Q: A methionine at the very start of the target's chain forms part of this site. How does the binder, a nanobody, meet it?

The target is a GAF domain-containing protein from Desulfuromonadales: MKISDFCSRLEDRLATRAAGEGRIELVVQAVHKAFNVRPDEVALFTLDGATSVLCFLWPLKLRSSGFVPLSSSDSLAARTARDNRPYLNNRFASAQHASIFESIRLSNNQIGKPEPIQKIISAPLSIKGDVKGVIQVCRKGSDPAKAGPNFSPEELDALAEIARSIARYL

The starting binder is: QVQLQESGGGLVQPGGSLRLSCAASGSTSGILLMGWYRQVPGKERELVATITIGGSTRFADSARGRFTISRGNAKNTVYLQMNNLKPEDTAVYYCWSLYDFFDNVNTWGQGTQVTVSS

The two are predicted to dock like this:
């Protein structure tokens, strides 16, 4: 179970697909299983260099409305992009943040309010030092215990390696 | 293409410990996650613990706090450390692997018996 082998295999699958929705779906499927999270606990952003805004690629429901200015002081996604470094926060709901990602549910069978993000790892999608986007993996729950286990530094490192491997395909 | 070999099962007294090992061989580069299920005769296999390629772990409620799951140095071996064993933990323990997340290919080991008895 070497992360480098997983990344090589994921790149091979991405390379055989046309750019667009198929690649996004492939990344989401690989990542949500690699971290044992739901698909609605994965977020993908692309950075629009002209406007300095992060735009959602996934979840799909946020594409038309989920814009995060790179200057935002309350967004972990914006901070990740500005600093070009990965971040881990296992107490995310107790911190001040702005994330529309919390409001997304993928199943119509989920009754009630969306659950807050309790735990999150965030990594830049960089090509040769240039940030092109951000990937986030989170655990949502009404409280920290119901969101499942903390993310570890090993999990953050794995996400960062995946992010470096997939950046040029998105 | 992945083969799984379990070891470390046996007889132990209540409150005791056992460490199960699962070695994966063959085309292991596509392994997405590994873990353990257990089966009591006449019942369905149930999840005990898993560890993913990303390092994420999951435990059944009955195992949480008593069991830990880890990967070996080469990452082709997975260990289940079982502490404070109870008679209810008596089962055949199967190593399990998900290979190729798009084709959902599952591989099972042959199983190892764990018996917790005075």
């Amino acid at each position: 179970m070497k992360i480098s082998d997983f990344c090589s295999r994921l790149e091979d699958r991405l390379a055989t697909r046309a750019a667009g929705e198929g690649r996004i779906e492939l990344v989401v499927q690989a990542v949500h299983k690699a971290f044992n999270v739901r698909p609605d606990e994965v977020a993908l952003f692309t950075l629009d260099g002209a406007t300095s805004v992060l735009c959602f690629l996934w979840p799909l429901k946020l594409r038309s409305s989920g814009f995060v200015p790179l200057s935002s002081s309350d967004s972990l996604a914006a901070r990740t992009a500005r600093d070009n470094r990965p971040y881990l926060n296992n107490r995310f709901a107790s911190a001040q943040h702005a994330s529309i990602f919390e409001s997304i549910r993928l199943s119509n069978n989920q009754i009630g309010k969306p659950e807050p993000i309790q735990k999150i790892i965030s990594a830049p999608l960089s090509i040769k030092g240039d940030v092109k986007g951000v990937i986030q993996v989170c655990r949502k729950g009404s409280d920290p215990a119901k969101a499942g286990p903390n993310f570890s530094p090993e999990e953050l490192d794995a996400l960062a390696e995946i992010a470096r491997s997939i950046a040029r395909y998105l | 293409q992945v083969q799984l070999q379990e070891s470390g099962g046996g007889l132990v007294q209540p409150g005791g410990s056992l460490r199960l090992s699962c070695a994966a061989s063959g085309s292991t580069s596509g392994i997405l996650l590994m873990g353990w299920y257990r089966q009591v005769p006449g019942k369905e296999r149930e999840l005990v613990a898993t560890i993913t390629i990303g390092g994420s772990t999951r435990f059944a409620d009955s195992a949480r706090g008593r069991f830990t799951i880890s990967r070996g140095n080469a990452k082709n071996t997975v260990y289940l450390q079982m502490n404070n064993l109870k008679p209810e933990d008596t089962a055949v323990y199967y190593c399990w692997s998900l290979y190729d997340f798009f084709d959902n290919v599952n591989t099972w080991g042959q199983g190892t018996q764990v018996t917790v008895s005075s």

A: With both chains numbered sequentially, not by an antibody scheme, target M1 lies against binder residues including I31, M34, I53 and R71. The rest of the site is mostly helical. CDR2 meets target A34 and F35, while CDR3 covers target F6, L10 and A30 and reaches the basic R9, R13 and K33. All structures and binding effects here are predicted rather than measured.

Q: What does the first step, G55Q/F101Y/N104F, do?

A: Computed binding goes down sharply. In the starting binder, G55 grazes target A34, E154 and E155, F101 rests on target F6, L10 and A30, and N104 hydrogen-bonds to target K33. The variant has no reliable pose, and the three enlargements cannot be judged separately. The start remains the incumbent, the design each step builds on.

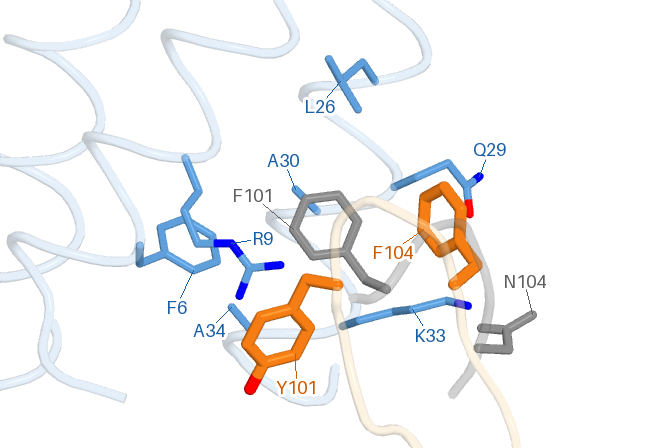
F101Y/N104F is shown near target F6, A30 and K33, with old side chains gray, new ones orange and target residues blue. In every panel, a dashed line is a polar contact in that particular model; a bond that most other predictions lack is treated as absent in the text.

Q: What about S56L, in CDR2?

A: It is predicted to be strongly deleterious. Binder S56 touches target F35 and hydrogen-bonds to its backbone, as well as to target R139 and E155. With leucine, the binder cannot be placed confidently. A bulkier side chain without a hydroxyl probably suits this polar spot poorly.

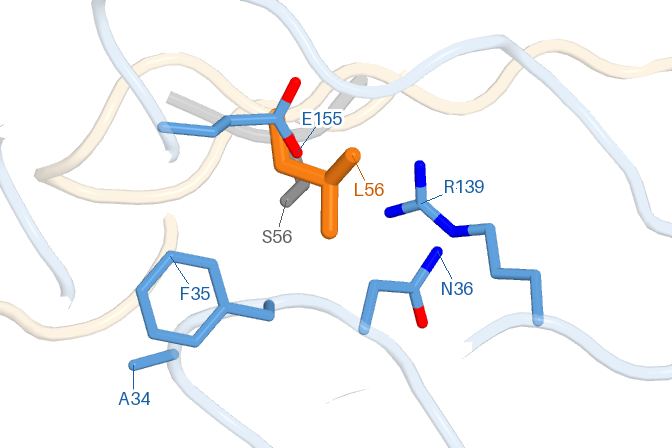
S56L is laid onto the earlier pose beside target F35, R139 and E155.

Q: And F102L, in CDR3?

A: It underperforms in silico. Phenylalanine lies against target R13, L26 and Q29, and leucine trades R13 for E25. Farther away, binder S56 loses its hold on target F35, and binder R71 its salt bridge to target E154. The cost may come from this wider shift.

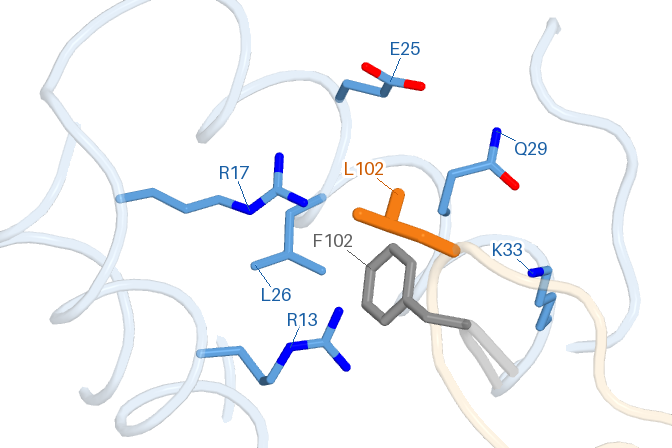
F102L is shown with target R13, E25, L26 and Q29.

Q: How does G54A, in CDR2, fare?

A: The modelled interface improves greatly, and this becomes the incumbent. Glycine makes a backbone-to-backbone hydrogen bond with target A34, whereas alanine nestles against target A34 and F35. The added methyl plausibly fills a small hydrophobic gap and may also steady the loop.

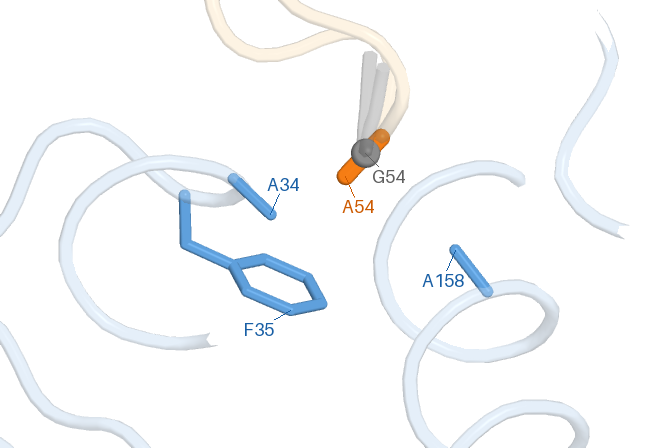
G54A is shown with target A34, F35 and A158.

Q: With A54 in place, what does T52L/S56E/F101S do?

A: It is computed to be highly unfavorable. In the incumbent, T52 hydrogen-bonds to the backbone of target A34, S56 holds its polar network, and F101 touches target A30. No dependable pose emerges for the variant. Losing either CDR2 hydroxyl or the aromatic ring could contribute.

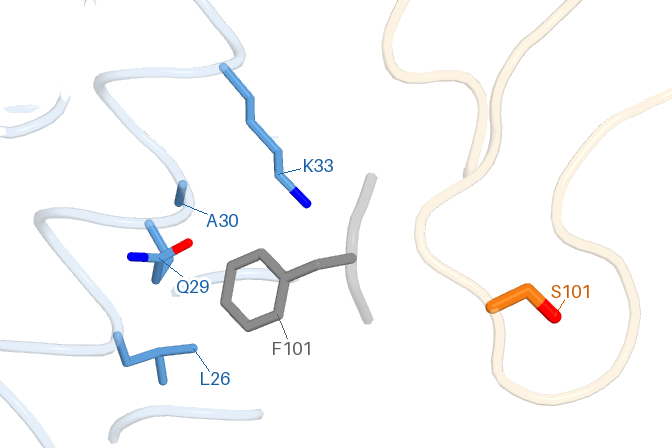
F101S is laid onto the earlier pose near target L26, Q29, A30 and K33.

Q: What happens with I53V/S56R/F102W?

A: Computed binding falls steeply. Beforehand, binder I53 spans target M1, K2, I3, F6 and A34, S56 bonds to target F35, R139 and E155, and F102 leans on target R13 and L26. The new arrangement is too uncertain to read, so this step singles out no change.

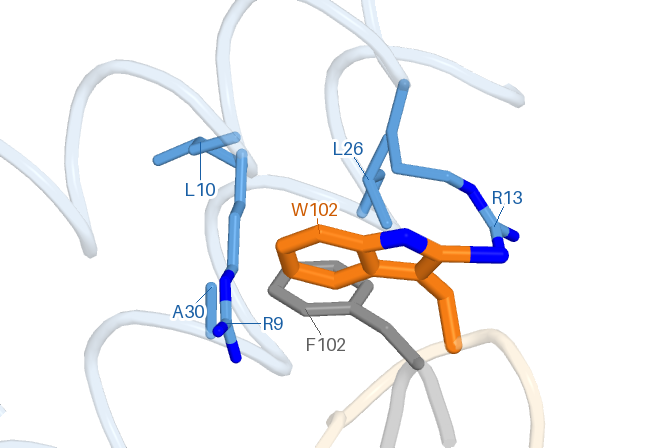
F102W is shown with target R9, L10, R13 and L26.

Q: And L33P, in CDR1?

A: The modelled interface deteriorates severely. Leucine only brushes target M1, and proline makes no consistent contact. Yet binder S29 loses target D5, binder I31 loses target M1, and binder R71 loses its salt bridge. Proline restricts the backbone and lacks an amide hydrogen, so it may distort the support for those residues.

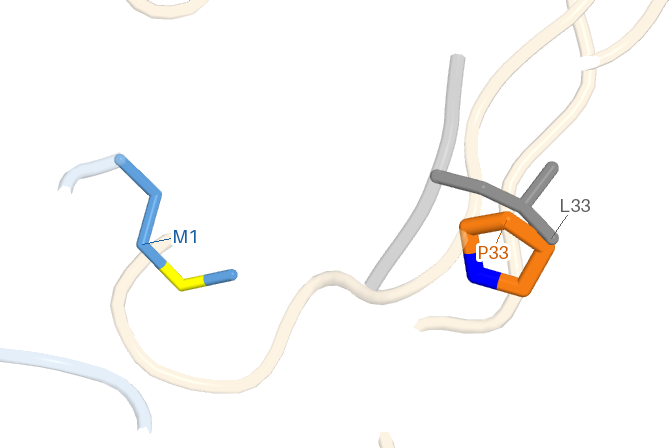
L33P is shown with target M1.

Q: What comes of S56I/F102W/D103E?

A: It underperforms badly in silico. The changes remove binder S56's hydroxyl, enlarge the ring beside target R13 and L26, and lengthen binder D103, which hardly reaches R13. There is no trustworthy pose to inspect. The result resembles S56L, although the other changes may share the blame.

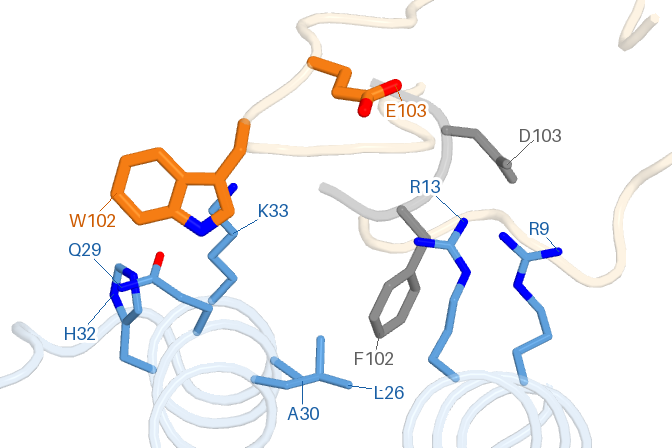
F102W/D103E is laid onto the earlier pose near target R9, R13 and L26.

Q: What does A54F do?

A: It is predicted to be deleterious, so alanine stays. The ring keeps target A34 and F35 and adds I3, F6, A158 and I162. However, despite some gains elsewhere, binder S29, I31 and I53 lose target D5, M1 and K2, respectively. Accommodating the ring seems to ease the binder away from the target's N-terminus.

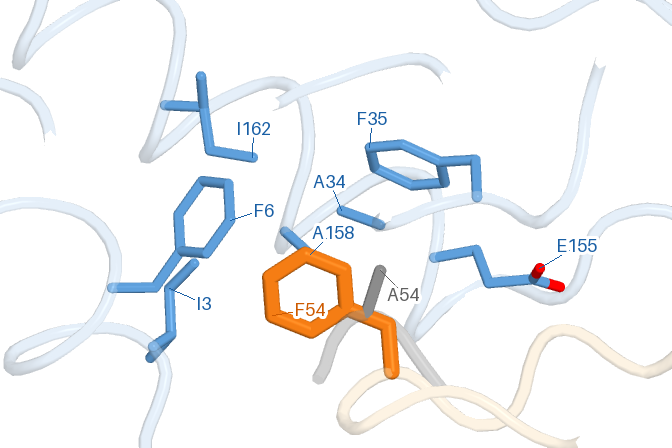
A54F is shown with target I3, F6, A34, F35, A158 and I162.

Q: How about S29P/L32V/F102L?

A: It is predicted to be neutral and is not kept. Proline retains serine's contact with target D5, and valine keeps target F6 and K33 but loses A34. Leucine, like phenylalanine, meets target R13 and L26. Since F102L alone is unfavorable in the starting design, its effect apparently depends on the surrounding sequence.

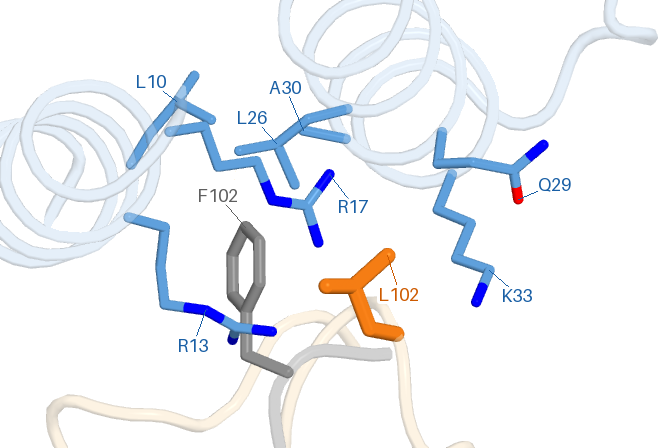
F102L is shown with target L10, R13, L26 and Q29.

Q: And S56R by itself?

A: It is computed to be very unfavorable. Serine's bonds to target F35, R139 and E155 give way to a complex with no settled pose. Arginine could in principle pair with E155, but its length and its positive charge near R139 probably count against it.

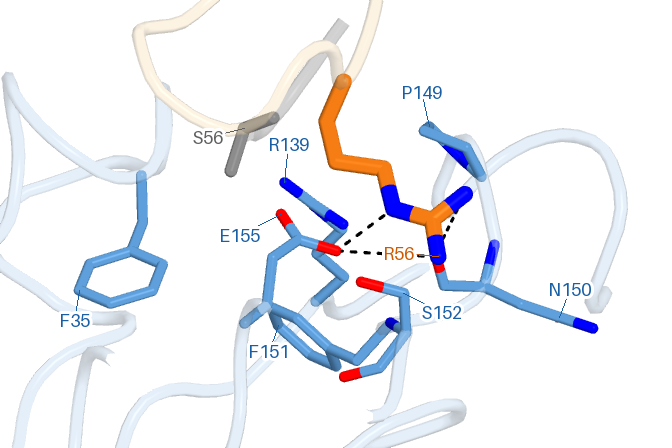
S56R is shown with target F35, R139, P149 and E155.

Q: What about L32Y, in CDR1?

A: Computed binding goes up, making this the incumbent. Leucine touches target F6, K33 and A34, while tyrosine touches F6 and K33. The contacts alone do not explain the gain, though a flat ring may fit better against the target's phenylalanine and the hydrocarbon stretch of its lysine.

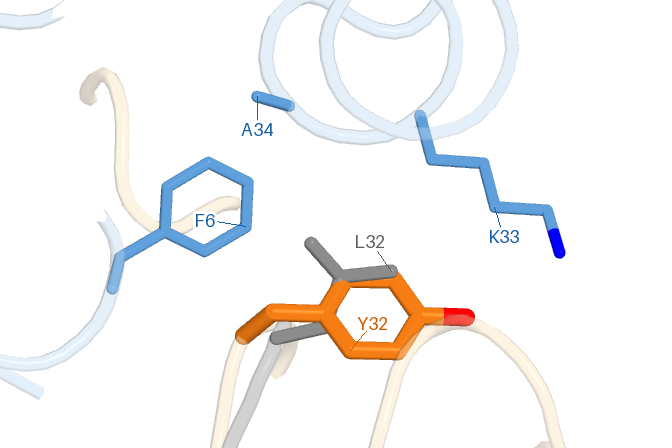
L32Y is shown with target F6, K33 and A34.

Q: How does L33A/I53V/F102I fare on that background?

A: It outperforms the incumbent in silico and replaces it. Binder position 33 still just skims target M1. Valine keeps target M1, K2, I3 and F6 but drops A34, and isoleucine at 102 keeps target R13 but drops L26. These losses offer no clear reason for the benefit, which belongs to the three smaller side chains jointly.

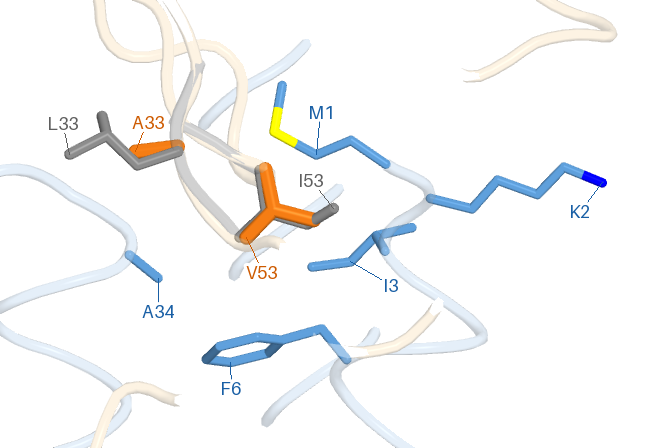
I53V/L33A is shown with target M1, K2, I3, F6 and A34.

Q: What does F101L do?

A: The modelled interface deteriorates greatly. In this incumbent, F101 sits among target F6, L10, L26, Q29 and A30. Leucine retains only F6 and A30, plus the backbone hydrogen bond to target K33, and binder S56 loses its bond to target R139. Hydrophobicity alone seems insufficient for so broad a patch.

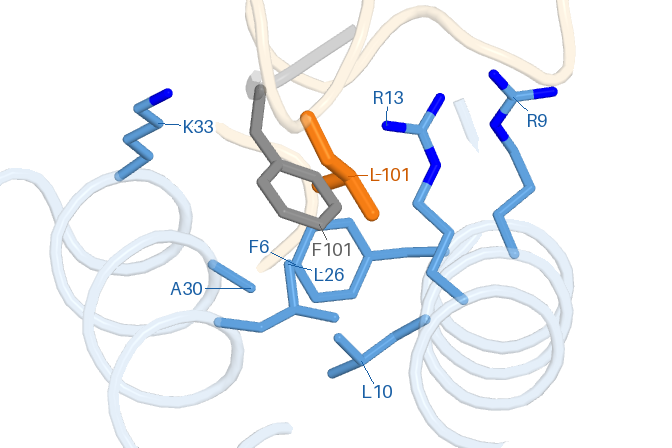
F101L is shown with target F6, L10, L26, A30 and K33.

Q: And R58M, in CDR2?

A: Computed binding is essentially unchanged, and the incumbent stands. Arginine and methionine both make only glancing contact with target N36, which suggests that the charge at this edge matters little.

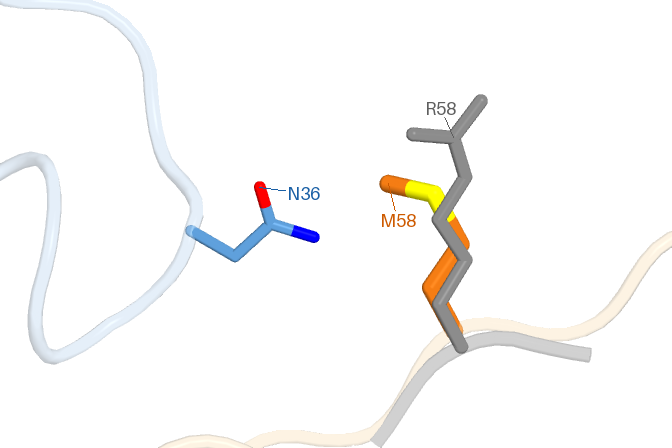
R58M is shown with target N36.

Q: What happens with S29G/I51G/S56V?

A: It is computed to be unfavorable. Glycine at binder position 29 loosens the contact with target D5, while position 51 stays marginal to target M1. Valine rests on target F35 and E155 without serine's hydrogen bonds. Their loss is a plausible cause, but two new glycines may also slacken the binder.

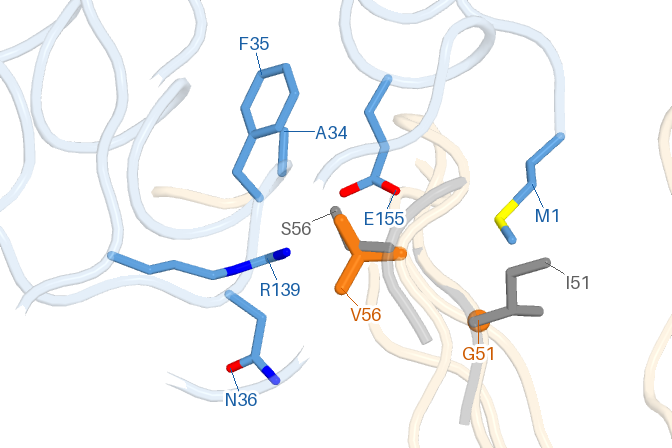
S56V/I51G is shown with target M1, F35, R139 and E155.

Q: How about V53I/Y99S/N104D?

A: It is predicted to be neutral and is not carried forward. Isoleucine regains target A34, and binder position 99 loses a faint contact with target R9. Aspartate turns binder N104's hydrogen bond with target K33 into a salt bridge. These effects may be small or may cancel.

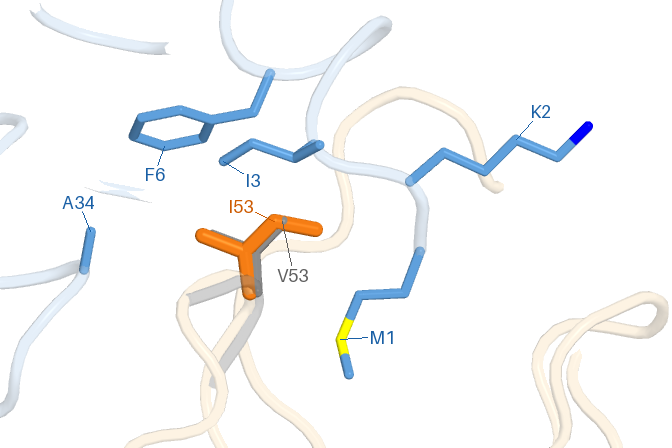
V53I is shown with target M1, K2, I3, F6 and A34.

Q: Which design is best overall?

A: The one carrying L32Y/L33A/I53V/G54A/F102I, whose predicted binding is far better than the start's and whose interface is modelled with confidence: QVQLQESGGGLVQPGGSLRLSCAASGSTSGIYAMGWYRQVPGKERELVATITVAGSTRFADSARGRFTISRGNAKNTVYLQMNNLKPEDTAVYYCWSLYDFIDNVNTWGQGTQVTVSS

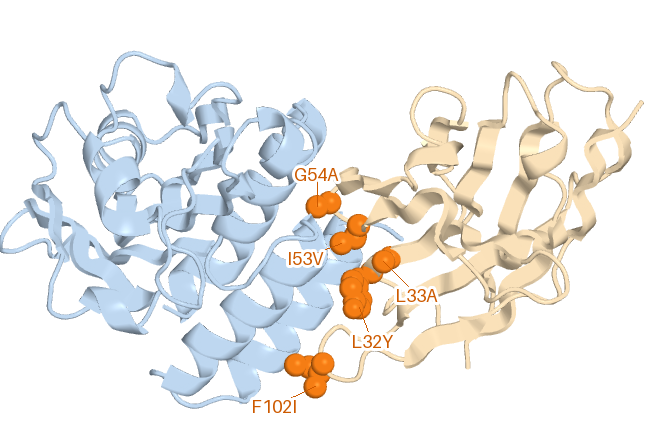
The whole final complex is shown with the target pale blue, the binder pale orange and the side chains that differ from the start as orange spheres.

Q: So what does this target want from a binder?

A: The predictions favor a compact CDR2 and a broad aromatic ring in CDR3. In CDR2, that means alanine at 54 against target A34 and F35, serine at 56 bonding to target F35, R139 and E155, and valine or isoleucine at 53 along the target's N-terminus. In CDR3, F101 covers the helical patch around target F6, L10 and A30. Tyrosine at binder position 32 is favored beside target F6 and K33.

Binder I31, M34, R71 and N76 surround target M1, and binder D100 pairs with target R13, though no step varies them. Binder position 58 tolerates methionine, and 102 accepts leucine or isoleucine in some combinations. The predictions argue against replacing binder S56 or F101, putting proline at 33, or enlarging 54 to phenylalanine, whose extra local contacts come with losses elsewhere.